# Recognizing an Alanine-Rich Helix: A Nanobody Against a Phage Head Decoration Protein

The target is the head decoration protein D of bacteriophage lambda type, from Pseudovibrio; the sequence shown may be one domain of it. Proteins of this family stabilize the phage capsid by binding to its outer surface. The binder is a nanobody, which meets its target through three loops, CDR1, CDR2 and CDR3.

Target sequence: MSEKMRARDWSFLLSEASGNRSRESITMASGNSVVLAGTVIGEVTATEKFKPSPATGSDGSQVAKAILGQTVDTSGGDVDAVIVRRDAEVKKDLIVFDDSVNDDTKRAAKFEQLAASGVIVR

Starting nanobody sequence: QVQLQESGGGLVQAGGSLRLSCAASGRTSDVFAMGWFRQAPGTEREFVAAIFRISGKTYYADSVKGRFTISIDKAKNTVYLQMNSLKPEDTAVYYCAAGNILVDEPGYAYWGQGTQVTVSS

Folding the sequences together gives this model.
Amino acid sequence: MSEKMRARDWSFLLSEASGNRSRESITMASGNSVVLAGTVIGEVTATEKFKPSPATGSDGSQVAKAILGQTVDTSGGDVDAVIVRRDAEVKKDLIVFDDSVNDDTKRAAKFEQLAASGVIVR
Amino acid sequence: QVQLQESGGGLVQAGGSLRLSCAASGRTSDVFAMGWFRQAPGTEREFVAAIFRISGKTYYADSVKGRFTISIDKAKNTVYLQMNSLKPEDTAVYYCAAGNILVDEPGYAYWGQGTQVTVSS
């Protein structure tokens, strides 16, 4: 396994709204392997389940909406998880992208999409 | 659905200036970027400039850097292209576009009808 530095759960979070209003419980869709804490995620419109947000697509998940709070393994089925969905600031260098988000322009687009949810990457 | 209304095109002498406007209306929640492309006769449409709606970050083609400035009025959902030091090679139909990826045409789901800019010698 490469020595990729894995961020601790929630370590990307700089600030959030009071009363845990920034956080939300959701379902991570099966078939997406291990998804690391800090991964930029989007919602599949038809199922309302989340997956790593790809650079392009048409199922809705290609629009980044949130950041995964804890590492989860989706290989055994859907997994309930807690995400940062709104009104938060996060550390840029702890954010994890889907492999398809592989250049600075694609990453900037994800940051813009997250900003629409009120999730500001710093 | 988003509708884009362009204005401000016309005829101008080389060295002159022109300001294009593009107003977006309809369901703008899916619009993260707005920009301008241009197409001269016999050529492929090319990227000119773009701006992210929320952050205000801007991008320019090398051929227009320092001469063109893109800006946005968020309250009006209107993007502007200020074109200074115009050259005959800037002559083209200018298209406003809106979408979620800044430089690639496939990332722009919505397009205006185009406005002609003609720069005479």

Residues are numbered sequentially along each chain, not by an antibody scheme. The structures and the effects of the mutations were all predicted computationally, from modelled interfaces, and not determined by experiment.

The site poses a problem of mixed chemistry. Much of it is a target helix whose alanines, A108, A109, A115 and A116, offer shallow nonpolar surface without deep pockets. Among them sit the charged E112 and the polar Q113, with V63 and T56 on nearby loops. A binder must cover the alanines while leaving the polar groups satisfied. In the starting model, F32 of CDR1 lay against V63, E112, Q113 and A116, and F52 of CDR2 against A108, A109 and E112. R53, I54 and S55 gave backbone hydrogen bonds to E112, while I101 and V103 of CDR3 touched T56 and T105. This design was the first reference.

## 1. F32Y

The first variant carried F32Y in CDR1, adding a hydroxyl to the aromatic ring. The mutation is expected to reduce affinity. F32 had rested against the target's V63, E112, Q113 and A116; the model gave no reliable placement for Y32. The added polar group may have been hard to accommodate in this setting, though without a dependable pose that remains a guess. The reference was kept.

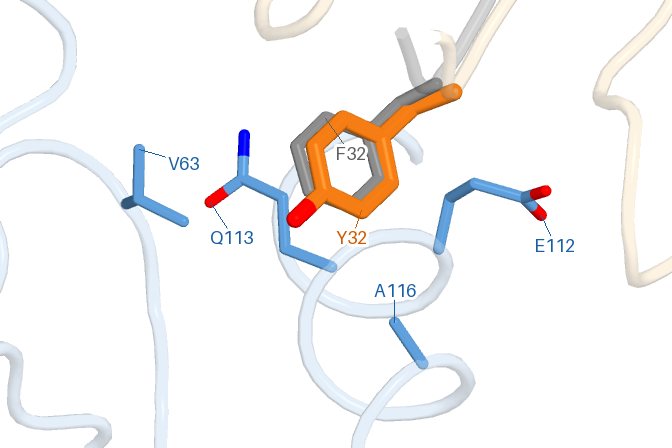
Close-up of F32Y with target residues V63, E112, Q113 and A116; the old side chain is gray, the new one orange and the target blue. Here and below, any dashes link polar atoms that lie close in one sampled model; the text follows the consensus of the predictions, so the two can differ.

## 2. F32Q

At the same position, F32Q replaced the ring with a flexible, polar amide. This too is expected to reduce affinity, and the reference stayed as it was. Glutamine could in principle hydrogen-bond with E112 or Q113, but its position was not predicted with confidence. A plausible reason for the loss is that an amide covers nonpolar V63 and A116 less favorably than an aromatic ring does.

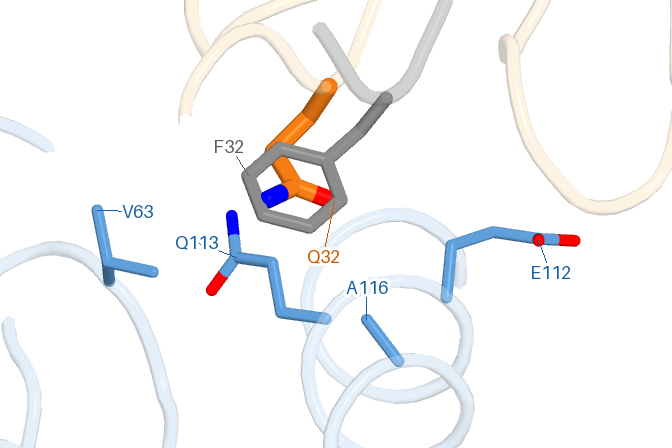
Close-up of F32Q with target residues V63, E112, Q113 and A116.

## 3. K57L

K57L exchanged a positively charged side chain in CDR2 for a nonpolar one. The mutation is expected to enhance affinity, and the variant became the reference. Neither K57 nor L57 made a steady contact with the target, so the contacts do not explain the gain. It could reflect the loss of a charge near the interface, but nothing in the model confirms this.

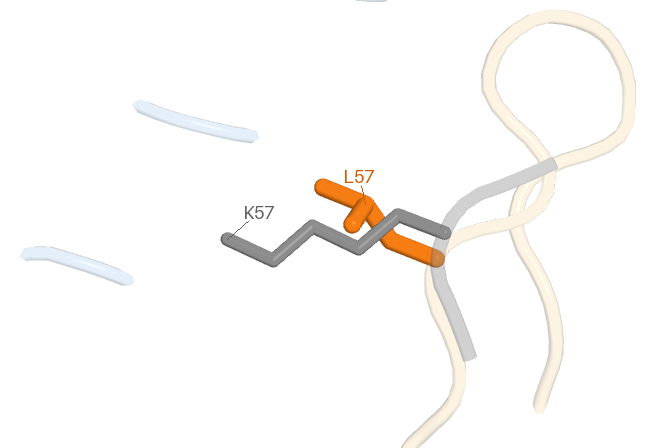
Close-up of K57L, with no target residue close enough to be drawn.

## 4. F52L

In this variant F52L swapped the aromatic ring in CDR2 for a smaller, branched side chain. It is expected to reduce affinity, so the K57L design remained the reference. F52 had covered the target's A108, A109 and E112, whereas L52 had no trustworthy pose. Leucine is still nonpolar, so the likeliest cost is its smaller surface over the alanines.

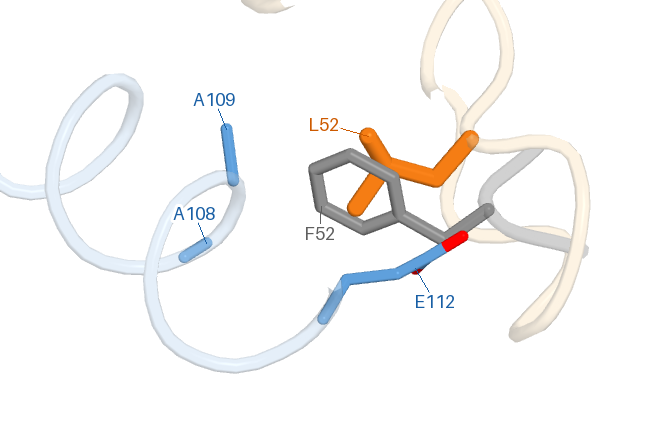
Close-up of F52L with target residues A108, A109 and E112.

## 5. F32K

F32K placed a long, positively charged side chain in CDR1. The variant is expected to reduce affinity greatly, and it was not carried forward. In the reference, F32 lay against V63, E112 and Q113. A lysine might have been thought a partner for the negative E112, yet the model settled on no reliable position for it. Any such attraction apparently did not repay the loss of the ring and the placing of a charge near nonpolar V63.

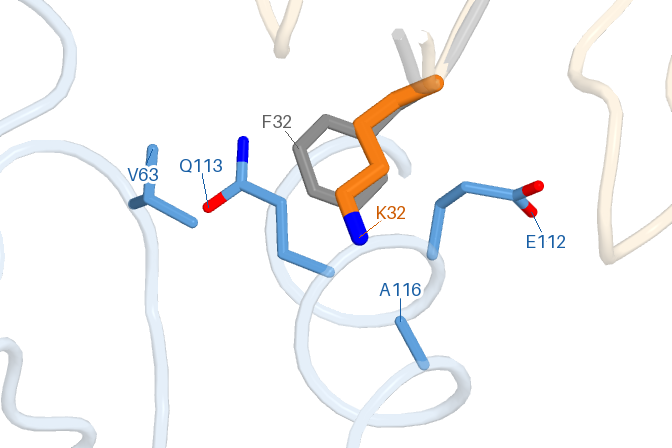
Close-up of F32K, laid onto the earlier design's pose, with target residues V63, E112, Q113 and A116.

## 6. F32Y and F52L

Here F32Y and F52L were made together, altering CDR1 and CDR2 at once. The pair is expected to reduce affinity, leaving the reference unchanged. F32 had touched V63, E112 and Q113, and F52 had touched A108, A109 and E112; neither replacement was placed with confidence. Each mutation had also fared poorly alone, and combining them brought no rescue. How much each contributed here cannot be separated.

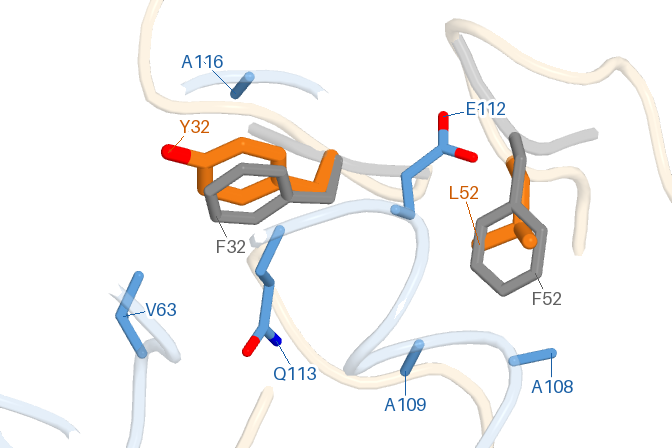
Close-up of F32Y and F52L with target residues V63, A108, A109, E112, Q113 and A116.

## 7. I101L and P106E

Two CDR3 mutations came together: I101L, a change of nonpolar shape, and P106E, which replaced a rigid proline with a negatively charged side chain. The variant is expected to enhance affinity and became the reference. I101 had only grazed A109, while L101 lay against the target's K106. P106 had made no steady contact; E106 now met T56. The backbone of N100 also gained a hydrogen bond to Q113. The added contacts fit the gain, but the two mutations cannot be credited separately.

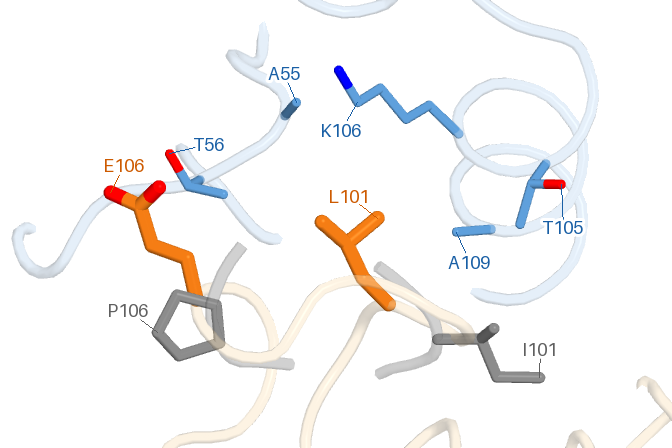
Close-up of I101L and P106E with target residues A55, T56, T105, K106 and A109.

## 8. I54S, L101I and E106D

This variant combined I54S in CDR2 with L101I and E106D in CDR3. It is expected to reduce affinity greatly, and the reference was retained. I54 had covered E112, A115 and A116 while its backbone bonded to E112; L101 had touched K106, and E106 had touched T56. None of the three new side chains had a dependable pose. Replacing isoleucine with small, polar serine would plausibly expose the alanines, but the other two changes may have contributed as well.

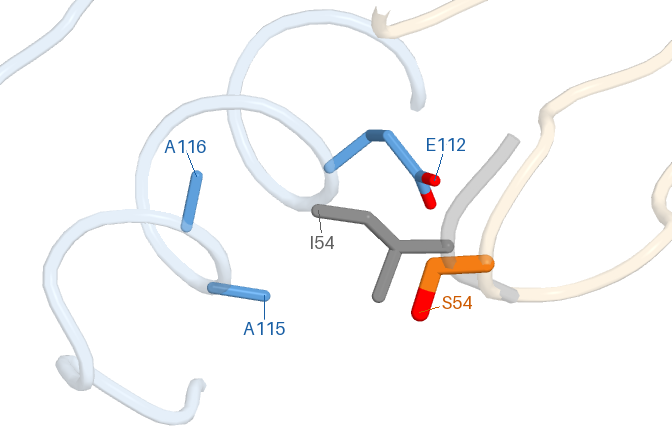
Close-up of I54S with target residues E112, A115 and A116.

## 9. F52L

F52L was tried again, now alongside L101 and E106. This time it is expected to leave affinity essentially unchanged, and the reference was not replaced. L52 kept contact with A108 and E112 but gave up A109. The binder's D104 also came close to the target's D103, a pairing of like charges. The smaller side chain evidently covered enough of the helix here to hold its ground, without offering an advantage.

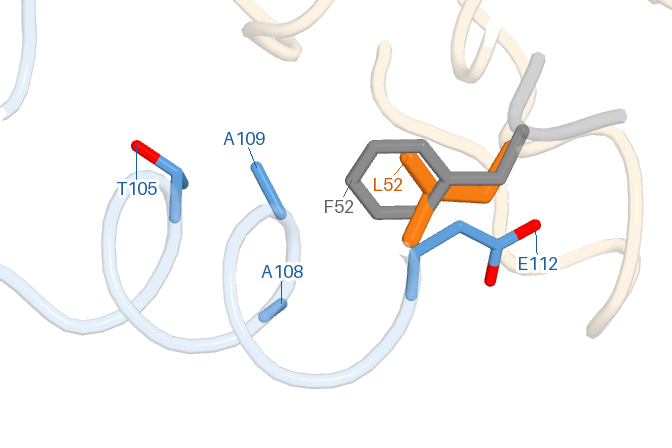
Close-up of F52L with target residues T105, A108, A109 and E112.

## 10. F32W

F32W enlarged the CDR1 aromatic from one ring to two. The mutation is expected to reduce affinity, and the reference stood. W32 retained contact with E112, Q113 and A116 but lost the one F32 had made with V63. More aromatic surface was therefore not better in itself; the bulk of the indole may have fitted poorly beside the loop that carries V63.

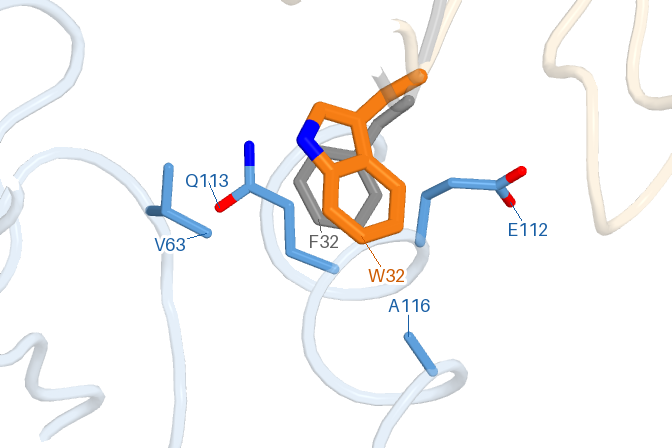
Close-up of F32W with target residues V63, E112, Q113 and A116.

## 11. S55Y

In CDR2, S55Y turned a small hydroxyl side chain into a large aromatic one. It is expected to enhance affinity, and the variant became the reference. S55 had bonded to E112 through both its backbone and its side chain. Y55 kept the backbone bond and spread over F111, E112 and A115. There were costs: R53 lost its backbone hydrogen bond to E112, and I54 its packing against that residue. The new aromatic surface, beside F111 in particular, probably outweighed them.

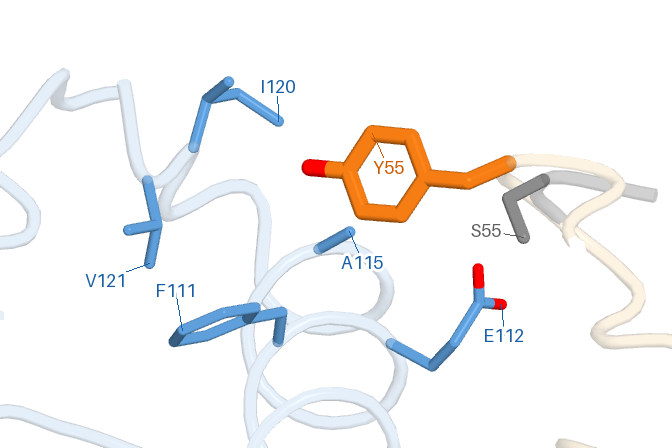
Close-up of S55Y with target residues F111, E112, A115, I120 and V121.

## 12. F52L

With Y55 in place, F52L was tested once more. Affinity is again expected to be about the same, so the reference did not change. L52 touched A108 and E112 but not A109. Elsewhere, R53 regained its backbone hydrogen bond to E112, I54 packed on E112 again, and the side chain of N100 bonded to the backbone of Q62. These gains may have offset the smaller surface at position 52.

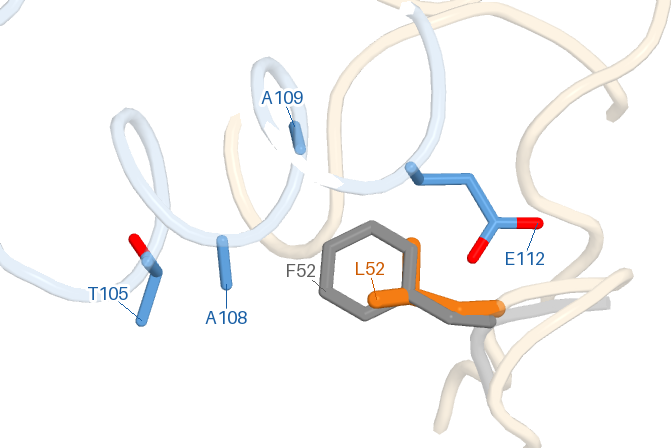
Close-up of F52L with target residues T105, A108, A109 and E112.

## 13. F32Y, F52L and L102F

This variant joined F32Y in CDR1, F52L in CDR2 and L102F in CDR3. Together they are expected to enhance affinity, and the triple mutant became the reference. Y32 kept all four contacts of F32, with V63, E112, Q113 and A116. L52 held A108 and E112, while F102 met T105 and A108, where L102 had made no steady contact. The R53, I54 and N100 contacts seen in the previous variant appeared again, though L101 lost K106. F52L alone had been neutral against this same reference, so the gain probably required F32Y, L102F or both. The new aromatic contact makes L102F a reasonable candidate, but no variant isolated it.

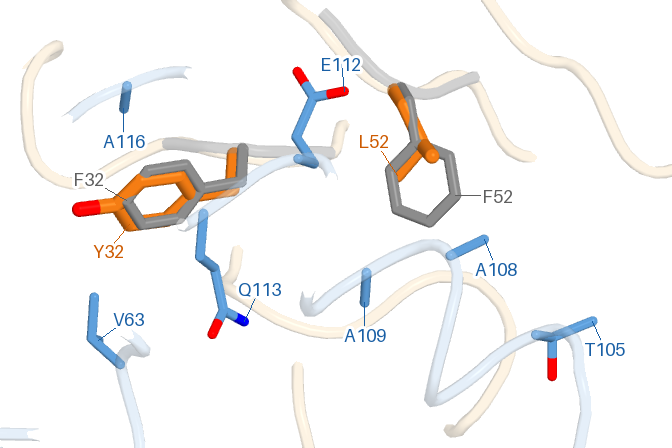
Close-up of F32Y and F52L with target residues V63, T105, A108, A109, E112, Q113 and A116.

## 14. N100H

N100H replaced an amide in CDR3 with an aromatic, polar imidazole. The mutation is expected to enhance affinity, and the variant became the reference. The side chain of N100 had bonded to the backbone of Q62; that of H100 bonded instead to the backbone of A55 and packed on Q62 and V63. The backbone hydrogen bond to Q113 was preserved. Histidine can combine ring packing with hydrogen bonding, which would suit this mixed loop surface.

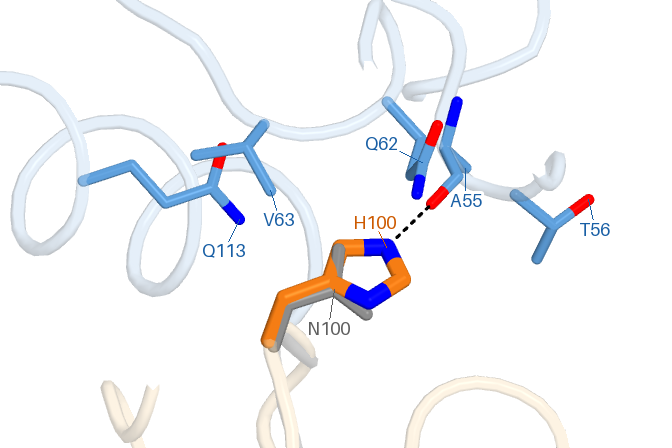
Close-up of N100H with target residues A55, T56, Q62, V63 and Q113.

## 15. I54F and Y55F

Two neighboring CDR2 residues changed here, I54F and Y55F. The variant is expected to reduce affinity, and it was set aside. F54 kept its backbone bond to E112 and its contact with A115, but lost packing on E112 and A116. F55 kept every listed contact of Y55, lacking only the hydroxyl. The reduced coverage at position 54 offers the more visible explanation, though the tyrosine's missing hydroxyl may also matter.

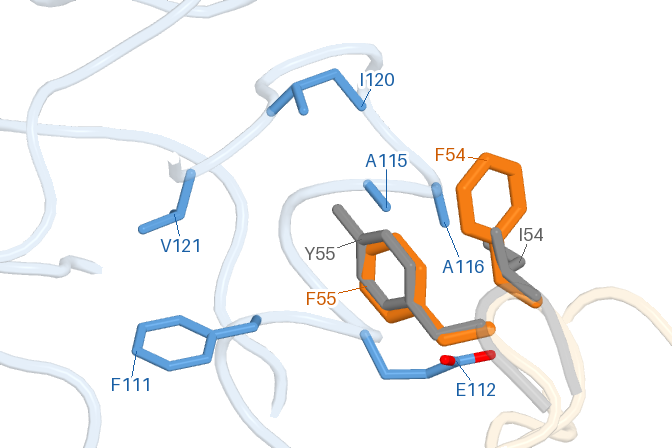
Close-up of I54F and Y55F with target residues F111, E112, A115, A116, I120 and V121.

## 16. Y32L and L57N

Y32L removed the CDR1 ring, and L57N put a polar amide in CDR2. The pair is expected to reduce affinity greatly, and the reference remained in place. L32 still touched E112, Q113 and A116 but lost V63. L57 had only grazed A108, and N57 had no steady contact. H100 lost its bond to A55 and its packing on Q62, while F102 shifted from A108 to A109. Losing the aromatic ring is a likely contributor, but the two mutations were not separated.

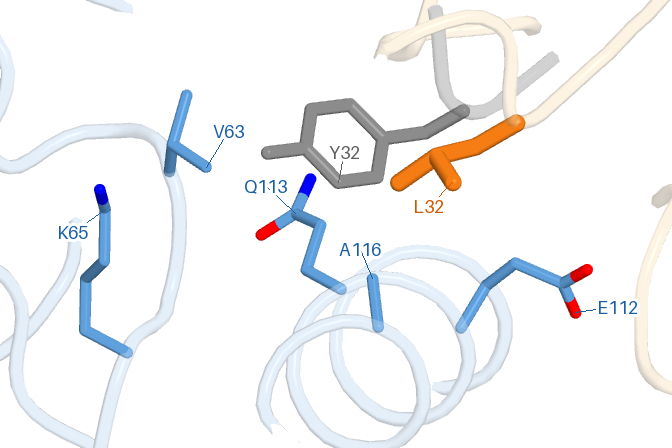
Close-up of Y32L with target residues V63, K65, E112, Q113 and A116.

## The best design and what the target wants

The best design was the N100H variant, which carries F32Y, F52L, S55Y, K57L, N100H, I101L, L102F and P106E relative to the start. Its affinity is expected to be greatly enhanced over the starting nanobody, and its interface was modelled with confidence.

Final nanobody sequence: QVQLQESGGGLVQAGGSLRLSCAASGRTSDVYAMGWFRQAPGTEREFVAAILRIYGLTYYADSVKGRFTISIDKAKNTVYLQMNSLKPEDTAVYYCAAGHLFVDEEGYAYWGQGTQVTVSS

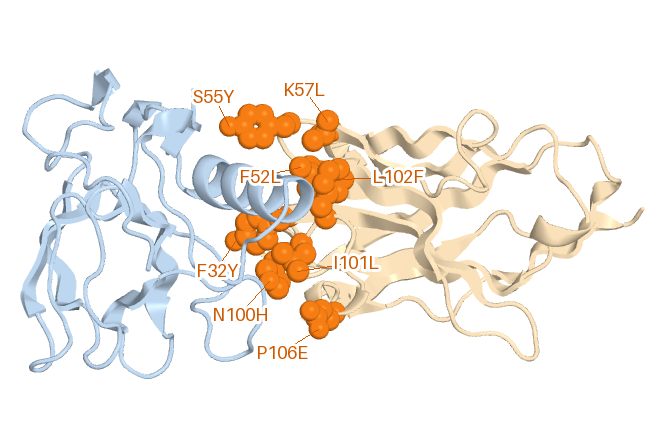
The whole final complex, with the target pale blue, the binder pale orange and the side chains that differ from the start as orange spheres.

The predictions favor a binder that lays moderate nonpolar and aromatic surface over the target's alanine-rich helix and meets E112 and Q113 with backbone hydrogen bonds. Position 32 wants a single aromatic ring reaching V63, E112, Q113 and A116. Phenylalanine served well, and tyrosine succeeded only in the later triple mutant; glutamine, lysine and tryptophan are best avoided, and leucine fared badly in company with L57N.

In CDR2, position 52 accepts phenylalanine or, once CDR3 had been changed, leucine. Isoleucine at 54 covers E112, A115 and A116; serine and phenylalanine there appeared only in losing combinations. Position 55 favors tyrosine over serine, for its reach across F111, E112 and A115, while phenylalanine remains unresolved. Leucine at 57 is preferred to lysine for reasons the contacts do not show.

In CDR3, histidine at 100 suits the loop containing A55, Q62 and V63. Phenylalanine at 102 is promising against T105 and A108, and leucine at 101 with glutamate at 106 worked as a pair, but none of these three was tested alone. The binder's D104 still sits near the target's D103, and since it was never varied, whether relieving that like charge would help remains an open question.